Client: The target is a response regulator transcription factor from Pseudomonadota, possibly just one domain: MQGDTGPAETGAHEEAPSLLSPREKEVLALITKGFTTVEVARMLDLSHFTVRTFVRRIYSKLEVTSKAEAIYEARTLGLLNS

The starting binder is an antibody Fv, numbered sequentially along each chain: VH: EVQLQQSGPVLVKPGASVKISCKASGYDFDLDSVHWVRQSNGKSLEWIGRIIPVFDLISYKHNFKDKASLTVDKSSSTAYMELHSLTSEDSAVYYCARGYFAYWGQGTTLTVSS VL: QAVVTQESALTTSPGETVTLTCRSSTGADFAGITINWVQEKPDHLFTGLIAGISNRFPGVPARFSGSLIGDKAALTITGAQTEDEAIYFCALDFDTILVFGGGTKLTVL

Here is the predicted structure of the unmutated complex.
């Protein structure tokens, strides 16, 4: 399947090695919709600390330093499909 | 008070589909996940999947991705799980649970009998 | 994939301290793994006890505590009560996939 990472899938589809893990993609999708890291934690059943750790990993993997850069880079790479 | 009220027991024949409802009250339904879990043989728990109502963000256990379809109706604070192509192996008690598994519905018994 | 292992049964007495454990087949790294503890009382009454490593939900008695012990998540009941006789499940979240342990039946005699 091409870079469509829309609805979360539990390992069913063949995917090219992804830059971001399934959880990282979920976190990115929610922060790009404008949710705070506290709200993301509540939605994903995670601690706030864990969400902040994922955000740092995402930014590192995308080689960006801001939310705006992260959104742009993720769309360019096809990581935000739904 | 937080409550998750599930639809009543269901008896169906193999091959049928069924839709189980889970009506939530006492919290902000949009911001919490809803999990679905089944208990077979009276003891084992299997996680089926989870939906986050605000964006219909769904995750399924691999073996359930073609068996279950999760949806929500935010206006009525109700989550739904539709189960497809039922076999006797799908007979179980099905539960919805709020995020972090803090609160659980009362369970819905599904019996698939020929 | 991952298997989550719990003791099948434990017996304790009122007033005693008992610890239930939860281990992942993939090892001890709980970084990025969410741990949940759930109690099932008779007639399929499920309630959450703890989320994360140690966060008790409101209304859960203080005798319940969560921790990490070596490569395991642990639920400790300090001063067990007869009403604590139940089945205790842990659930571990592996990168969006949750796996339940087999449950520990705790008998309080």
């Amino acid at each position: 399947m091409q870079g469509d990472t829309g609805p979360a899938e539990t390992g069913a589809h063949e995917e090219a090695p992804s830059l971001l893990s399934p959880r990282e993609k979920e976190v990115l999708a929610l922060i790009t919709k404008g949710f705070t890291t506290v709200e993301v934690a509540r939605m994903l059943d995670l601690s706030h600390f864990t969400v902040r750790t994922f955000v740092r990993r995402i930014y590192s993997k995308l080689e960006v330093t801001s939310k705006a850069e992260a959104i742009y880079e993720a769309r360019t790479l096809g990581l935000l499909n739904s | 008070e937080v409550q998750l009220q599930q639809s009543g027991p269901v008896l169906v024949k193999p091959g049928a589909s069924v839709k189980i409802s889970c009506k939530a009250s006492g919290y902000d339904f949009d911001l919490d996940s809803v999990h679905w879990v089944r208990q077979s043989n009276g003891k084992s728990l299997e996680w089926i999947g989870r939906i986050i109502p605000v964006f219909d963000l769904i995750s399924y256990k691999h073996n359930f991705k073609d068996k279950a379809s999760l949806t929500v109706d935010k206006s009525s604070s109700t989550a739904y799980m539709e189960l497809h192509s039922l076999t006797s192996e799908d007979s179980a008690v099905y539960y919805c649970a709020r995020g972090y598994f803090a609160y659980w519905g009362q369970g819905t018994t599904l019996t698939v009998s020929s | 994939q991952a298997v989550v292992t719990q003791e099948s049964a434990l017996t304790t007495s009122p007033g005693e301290t008992v610890t239930l454990t939860c281990r992942s087949s993939t090892g001890a790294d709980f970084a990025g793994i969410t741990i949940n503890w759930v109690q099932e009382k008779p007639d399929h009454l499920f309630t959450g006890l703890i989320a994360g490593i140690s966060n008790r939900f409101p209304g859960v008695p203080a005798r319940f505590s969560g921790s990490l012990i070596g490569d395991k998540a642990a639920l400790t009941i300090t001063g067990a009560q007869t009403e604590d006789e139940a089945i205790y499940f842990c659930a571990l979240d592996f990168d969006t996939i949750l796996v339940f342990g087999g449950g520990t039946k705790l008998t309080v005699l």

What is the site like?

Consultant: It is mostly helical. The target offers hydrophobic residues such as Leu30, Phe35, Met43 and Phe54 among charged ones, including Arg23, Glu26, Arg42 and the loop residue Asp45. All structures and binding effects here are computed predictions, not measurements. The starting Fv has no reliable pose.

Client: What does VH F55L do?

Consultant: It is superior by the score and becomes the running best. A pose emerges, with Leu55 in CDR-H2 resting against target Leu30 and Lys33. A smaller, flexible hydrophobe may fit this helix better than a ring.

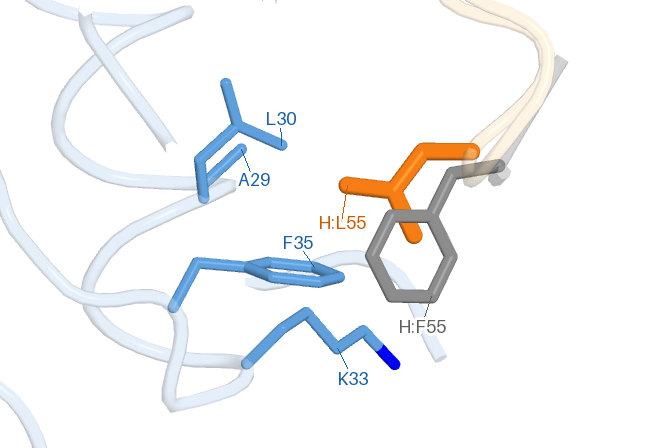
VH F55L near target Leu30 and Lys33, with the old side chain gray, the new orange and the target blue. The close-ups each come from a single predicted structure, whose polar contacts are dashed; the text follows the consensus of the predictions, so the two can differ.

Client: And VH L31G?

Consultant: That is a large predicted loss. Leu31 in CDR-H1 lies against target Arg42, and with glycine no dependable pose remains. Removing the side chain probably costs packing and loosens the loop.

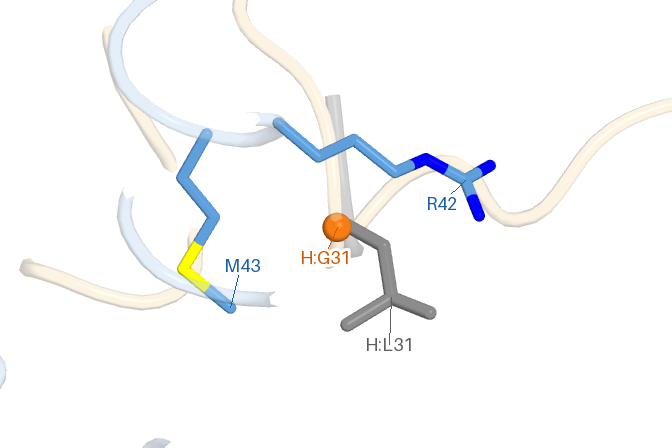
VH L31G overlaid on the earlier pose, near target Arg42 and Met43.

Client: How about VL T34I?

Consultant: This candidate is far inferior by the score. Thr34 in CDR-L1 only grazes target Asp45 and Leu46, yet isoleucine leaves the docking uncertain. The threonine hydroxyl may suit the edge of this polar loop.

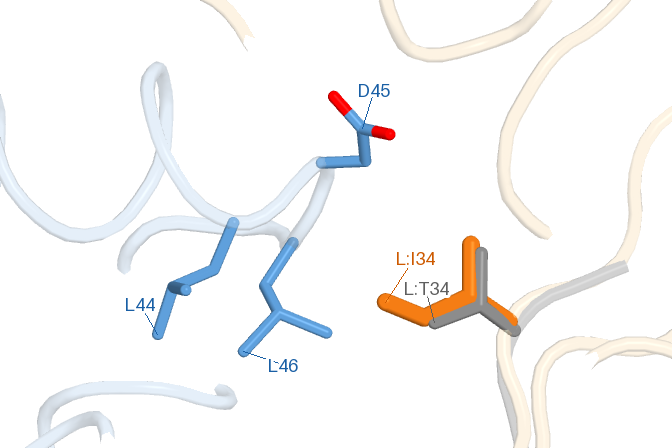
VL T34I overlaid on the earlier pose, near target Asp45 and Leu46.

Client: What happens with VH G99I?

Consultant: It gives a predicted loss. Either residue at this CDR-H3 position just brushes target Asp45. VH Ser33, however, trades its hydrogen bond to Asp45 for one to the target's Met43 backbone, suggesting that the added bulk shifts the fit.

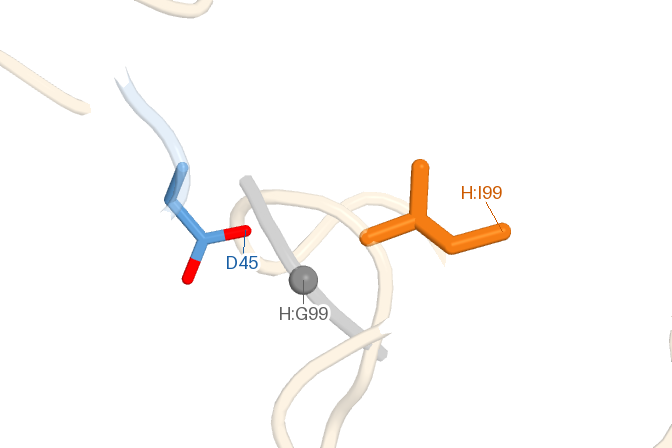
VH G99I beside target Asp45.

Client: And VH L31M/S33D/G99Y?

Consultant: The predicted loss is large, and the model cannot settle on a pose. Replacing Ser33, which hydrogen-bonds to target Asp45, with another acid could cause repulsion. But the Leu31 packing and the small Gly99 go too, so the blame cannot be assigned.

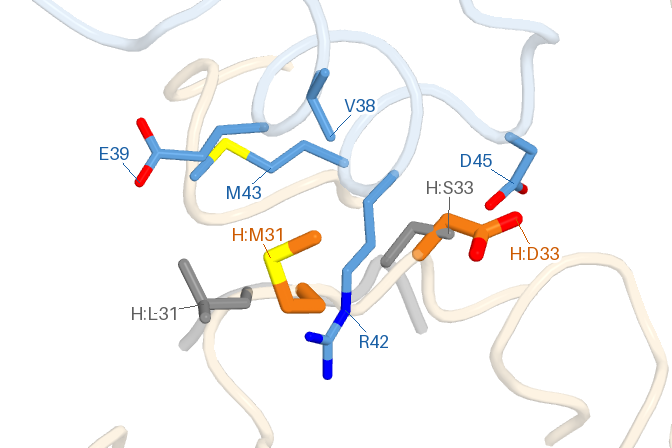
VH L31M/S33D overlaid on the earlier pose, near target Arg42 and Asp45.

Client: What about VH L31Y/D32Y with VL D93S?

Consultant: Together they bring a predicted gain and make the new running best. VH Tyr31 lies against target Phe35 and Glu39, where leucine met Arg42. VH Tyr32 keeps the packing on Arg42 but loses aspartate's salt bridge. VL Ser93, in CDR-L3, gives up a salt bridge to target Arg23, while VL Asp95 gains hydrogen bonds to Ser21 and Arg23. The new contacts apparently outweigh the lost charge pairs, though no change is isolated.

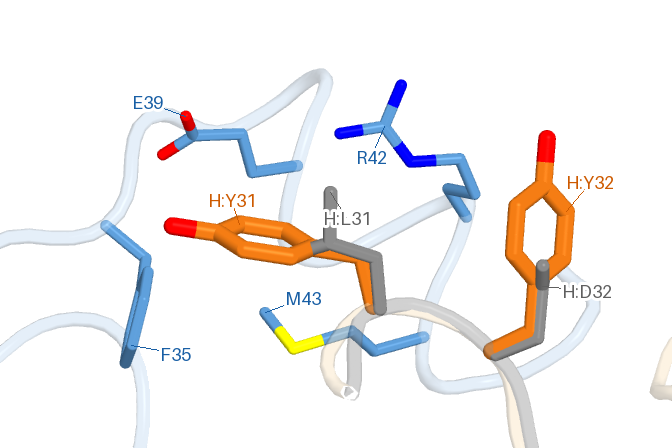
VH L31Y/D32Y near target Phe35, Glu39 and Arg42.

Client: How does VH R50H fare?

Consultant: By the score it is much inferior, with no trustworthy pose. Arg50 in CDR-H2 forms a salt bridge with target Glu26, despite the like charge of Arg23 nearby. Histidine, shorter and mostly neutral, probably cannot maintain that bridge.

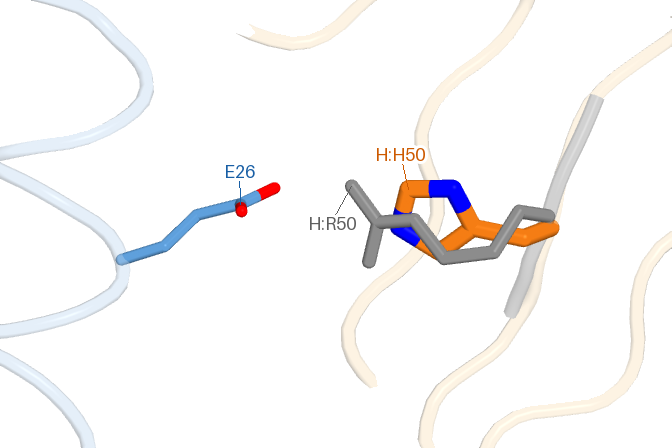
VH R50H overlaid on the earlier pose, near target Glu26.

Client: And VH Y31F with VL T34L/D95A?

Consultant: A large predicted loss follows, and the placement becomes unreliable. Tyr31 and Thr34 lose their hydroxyls, and alanine cannot supply Asp95's side-chain hydrogen bonding around target Ser21 and Arg23. Any of these could matter.

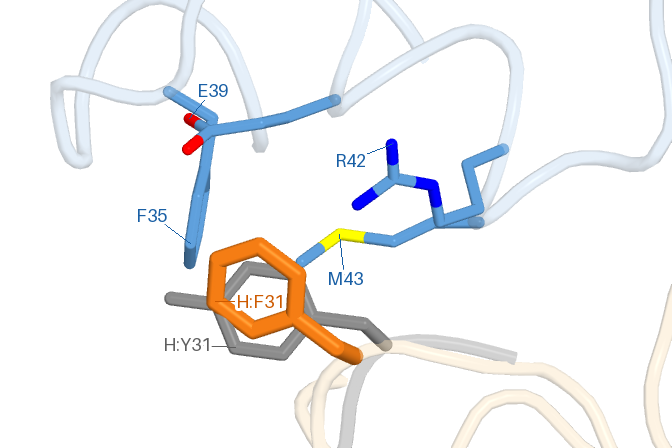
VH Y31F near target Phe35 and Glu39.

Client: What of VL T34P/D95L/T96N?

Consultant: It is far inferior by the score, although a pose survives. Pro34 packs against target Leu46. Leu95 retains its backbone hydrogen bond to target Arg23 but loses Asp95's other hydrogen bonds. Asn96 only skims target Glu26, whereas threonine nestles against Pro22, Arg23 and Glu26. The VH Arg50 salt bridge also disappears, so weaker anchoring on this helix is a plausible cause.

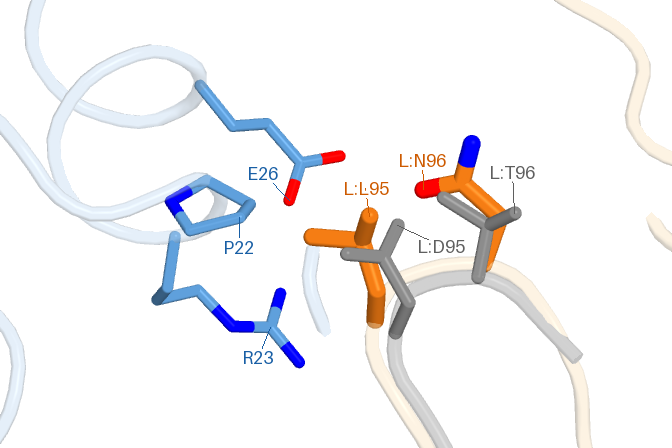
VL D95L/T96N near target Pro22, Arg23 and Glu26, with the old binder overlaid on the new pose.

Client: How about VH Y32P with VL S93G/T96V?

Consultant: That yields a predicted loss. Pro32 gives up tyrosine's contact with target Arg42, and Val96 keeps Pro22 and Arg23 but loses Glu26. Neither serine nor glycine at VL 93 touches the target consistently. With VH packing also lost at target Phe35, Glu39 and Leu44, the interface seems to thin overall.

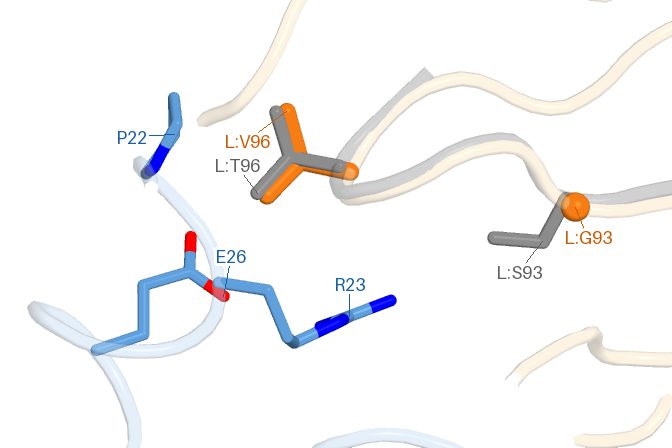
VL S93G/T96V near target Pro22, Arg23 and Glu26.

Client: And VH Y31W/R50N/L57F?

Consultant: The score rates it far inferior, and no clear pose forms. Asparagine removes the charge that pairs with target Glu26. Bulkier rings also replace Tyr31 and Leu57, the CDR-H2 residue lying against target Glu26 and Leu30. Their effects cannot be separated here.

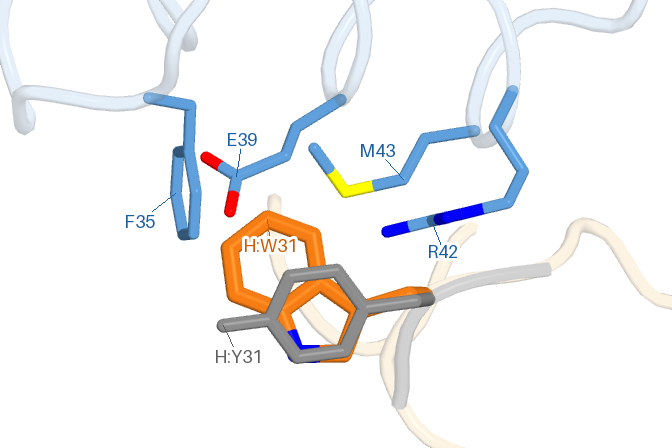
VH Y31W overlaid on the earlier pose, near target Phe35 and Glu39.

Client: What does VH S33F/R50K with VL D95H do?

Consultant: It produces a large predicted loss and an uncertain pose. Phenylalanine cannot make Ser33's hydrogen bond to target Asp45, and histidine alters the contacts around target Ser21 and Arg23. Lysine keeps the positive charge, but this combination cannot show whether it substitutes for arginine.

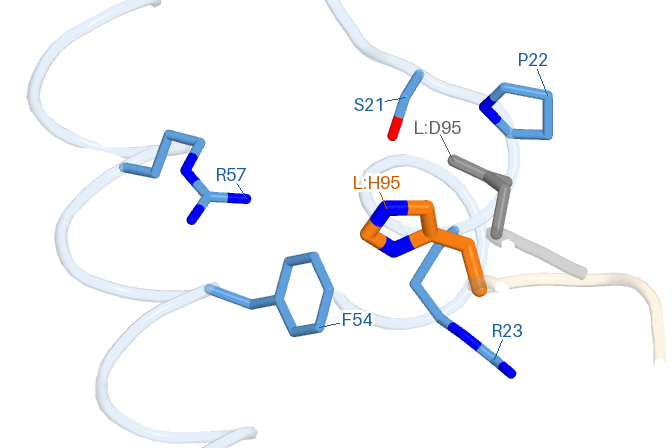
VL D95H overlaid on the earlier pose, near target Ser21, Pro22 and Arg23.

Client: And VH Y31W alone?

Consultant: It too is far inferior by the score, without a convincing pose. Tyrosine fits against target Phe35 and Glu39, where the larger indole may be the wrong shape. This change alone could account for the earlier loss that included it.

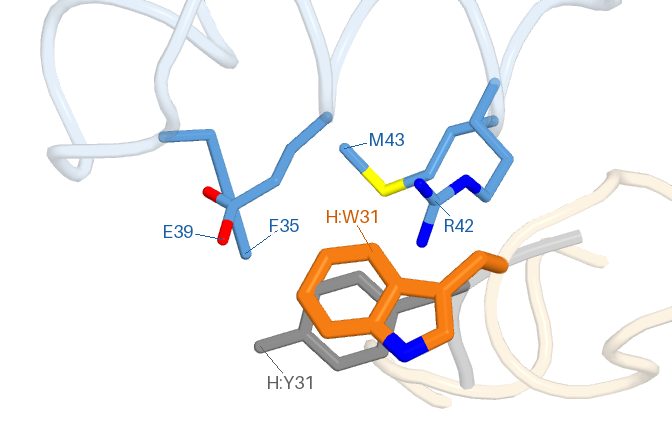
VH Y31W near target Phe35, Glu39 and Met43.

Client: What about VH Y31F/S33Y/V54A?

Consultant: Here the predicted loss is large, with no settled pose. Tyr31 loses its hydroxyl, a big ring replaces Ser33 beside target Asp45, and alanine shortens CDR-H2's Val54, which touches target Phe35 and Met43. Crowding at 33 is plausible but unproven.

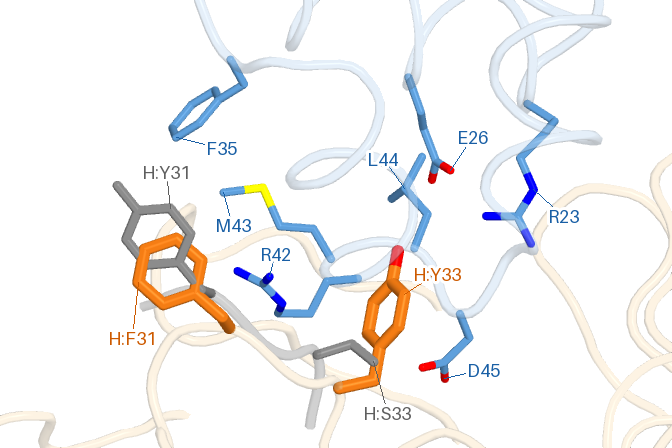
VH Y31F/S33Y near target Phe35, Met43 and Asp45.

Client: How does VH S33E fare?

Consultant: It ranks far inferior by the score and leaves the docking unresolved. Glutamate puts a longer, negative side chain where serine hydrogen-bonds to target Asp45. Every replacement tried here is larger and lacks serine's short reach, so both size and charge may matter.

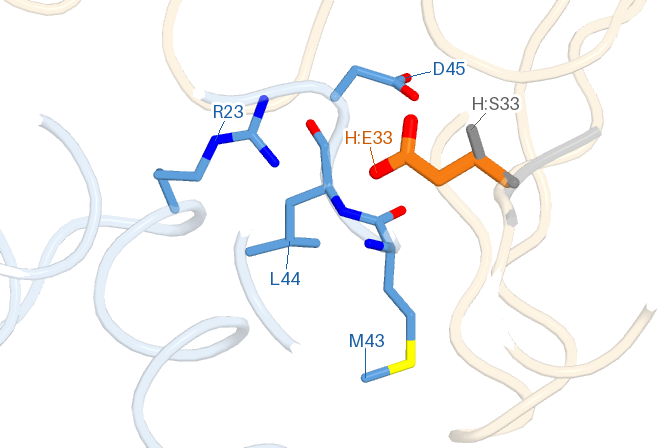
VH S33E overlaid on the earlier pose, near target Asp45.

Client: And VL G32I?

Consultant: This is a predicted gain, and it takes over as the running best. Glycine in CDR-L1 has no lasting contact, whereas isoleucine meets target Thr53 and Phe54. VL Asp29 also gains a salt bridge to target Arg57. Covering this hydrophobic patch apparently outweighs some lost VH packing.

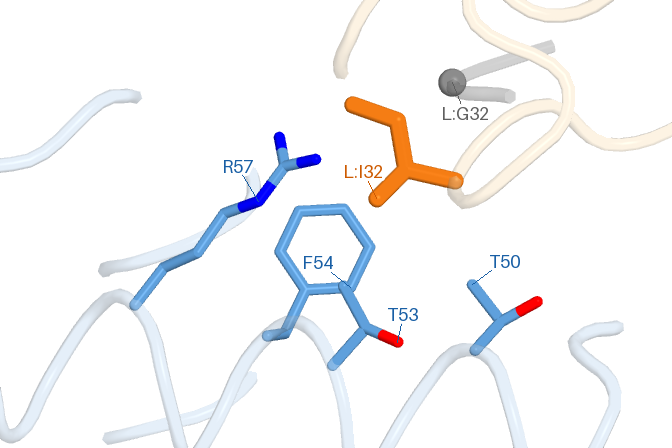
VL G32I near target Thr50, Thr53, Phe54 and Arg57.

Client: What about VH V54A/L57I/Y100T?

Consultant: The candidate is superior by the score and is carried forward. Ala54 still touches target Phe35, and Ile57 adds Leu30 to its Glu26 contact. Thr100 in CDR-H3 keeps its packing and backbone hydrogen bond to target Asp45, but sheds tyrosine's contacts with Ala41, Arg42 and Leu46. VL Ile32 shifts from target Thr53 to Thr50, while the Arg57 salt bridge and the Ser21 hydrogen bond vanish. The contacts do not clearly explain the gain.

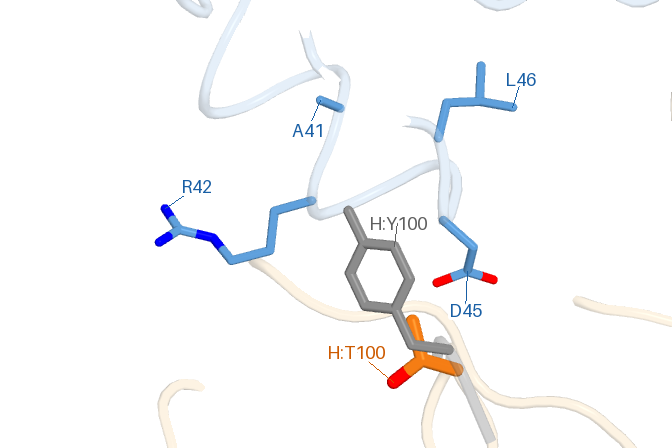
VH Y100T near target Ala41, Arg42, Asp45 and Leu46.

Client: Which design comes out best overall?

Consultant: That one, carrying VH L31Y/D32Y/V54A/F55L/L57I/Y100T and VL G32I/D93S. It is far superior to the start by the score, with a moderately confident predicted interface.

Its sequence is: VH: EVQLQQSGPVLVKPGASVKISCKASGYDFDYYSVHWVRQSNGKSLEWIGRIIPALDIISYKHNFKDKASLTVDKSSSTAYMELHSLTSEDSAVYYCARGTFAYWGQGTTLTVSS VL: QAVVTQESALTTSPGETVTLTCRSSTGADFAIITINWVQEKPDHLFTGLIAGISNRFPGVPARFSGSLIGDKAALTITGAQTEDEAIYFCALSFDTILVFGGGTKLTVL

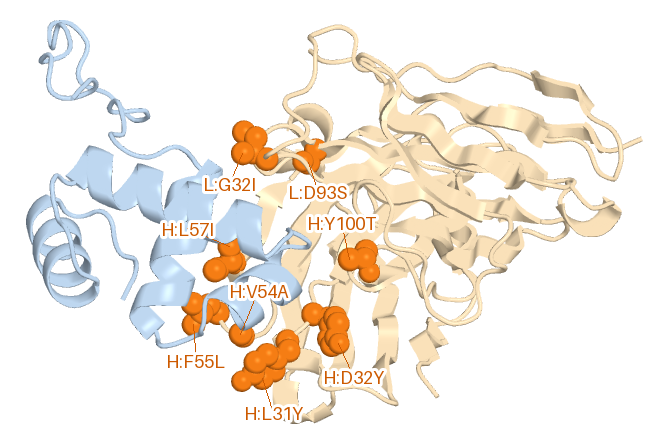
The final complex, with the target pale blue, the binder pale orange and side chains that differ from the start as orange spheres.

Client: So what does this target want from a binder?

Consultant: The predictions favor polar anchors surrounded by well-fitted packing. Target Asp45 takes hydrogen bonds from VH Ser33, VH His35 and the VH Thr100 backbone, while VL Thr34 bonds to its backbone. VH Arg50 pairs with target Glu26, and VL Asp95 and Thr96 hold the Pro22 and Arg23 corner.

For packing, they favor tyrosines at VH 31 and 32, against target Phe35, Glu39, Arg42 and Met43. Aliphatic residues suit VH 52, 54, 55 and 57, over target Leu30, Phe35, Met43 and Leu44, and isoleucine at VL 32 reaches target Phe54. Several of these choices arrive in combination, so their individual worth is uncertain.

The predictions argue against glycine or tryptophan at VH 31, larger or acidic residues at VH 33, histidine at VH 50, phenylalanine at VH 55, bulk at VH 99 and nonpolar replacements for VL Thr34.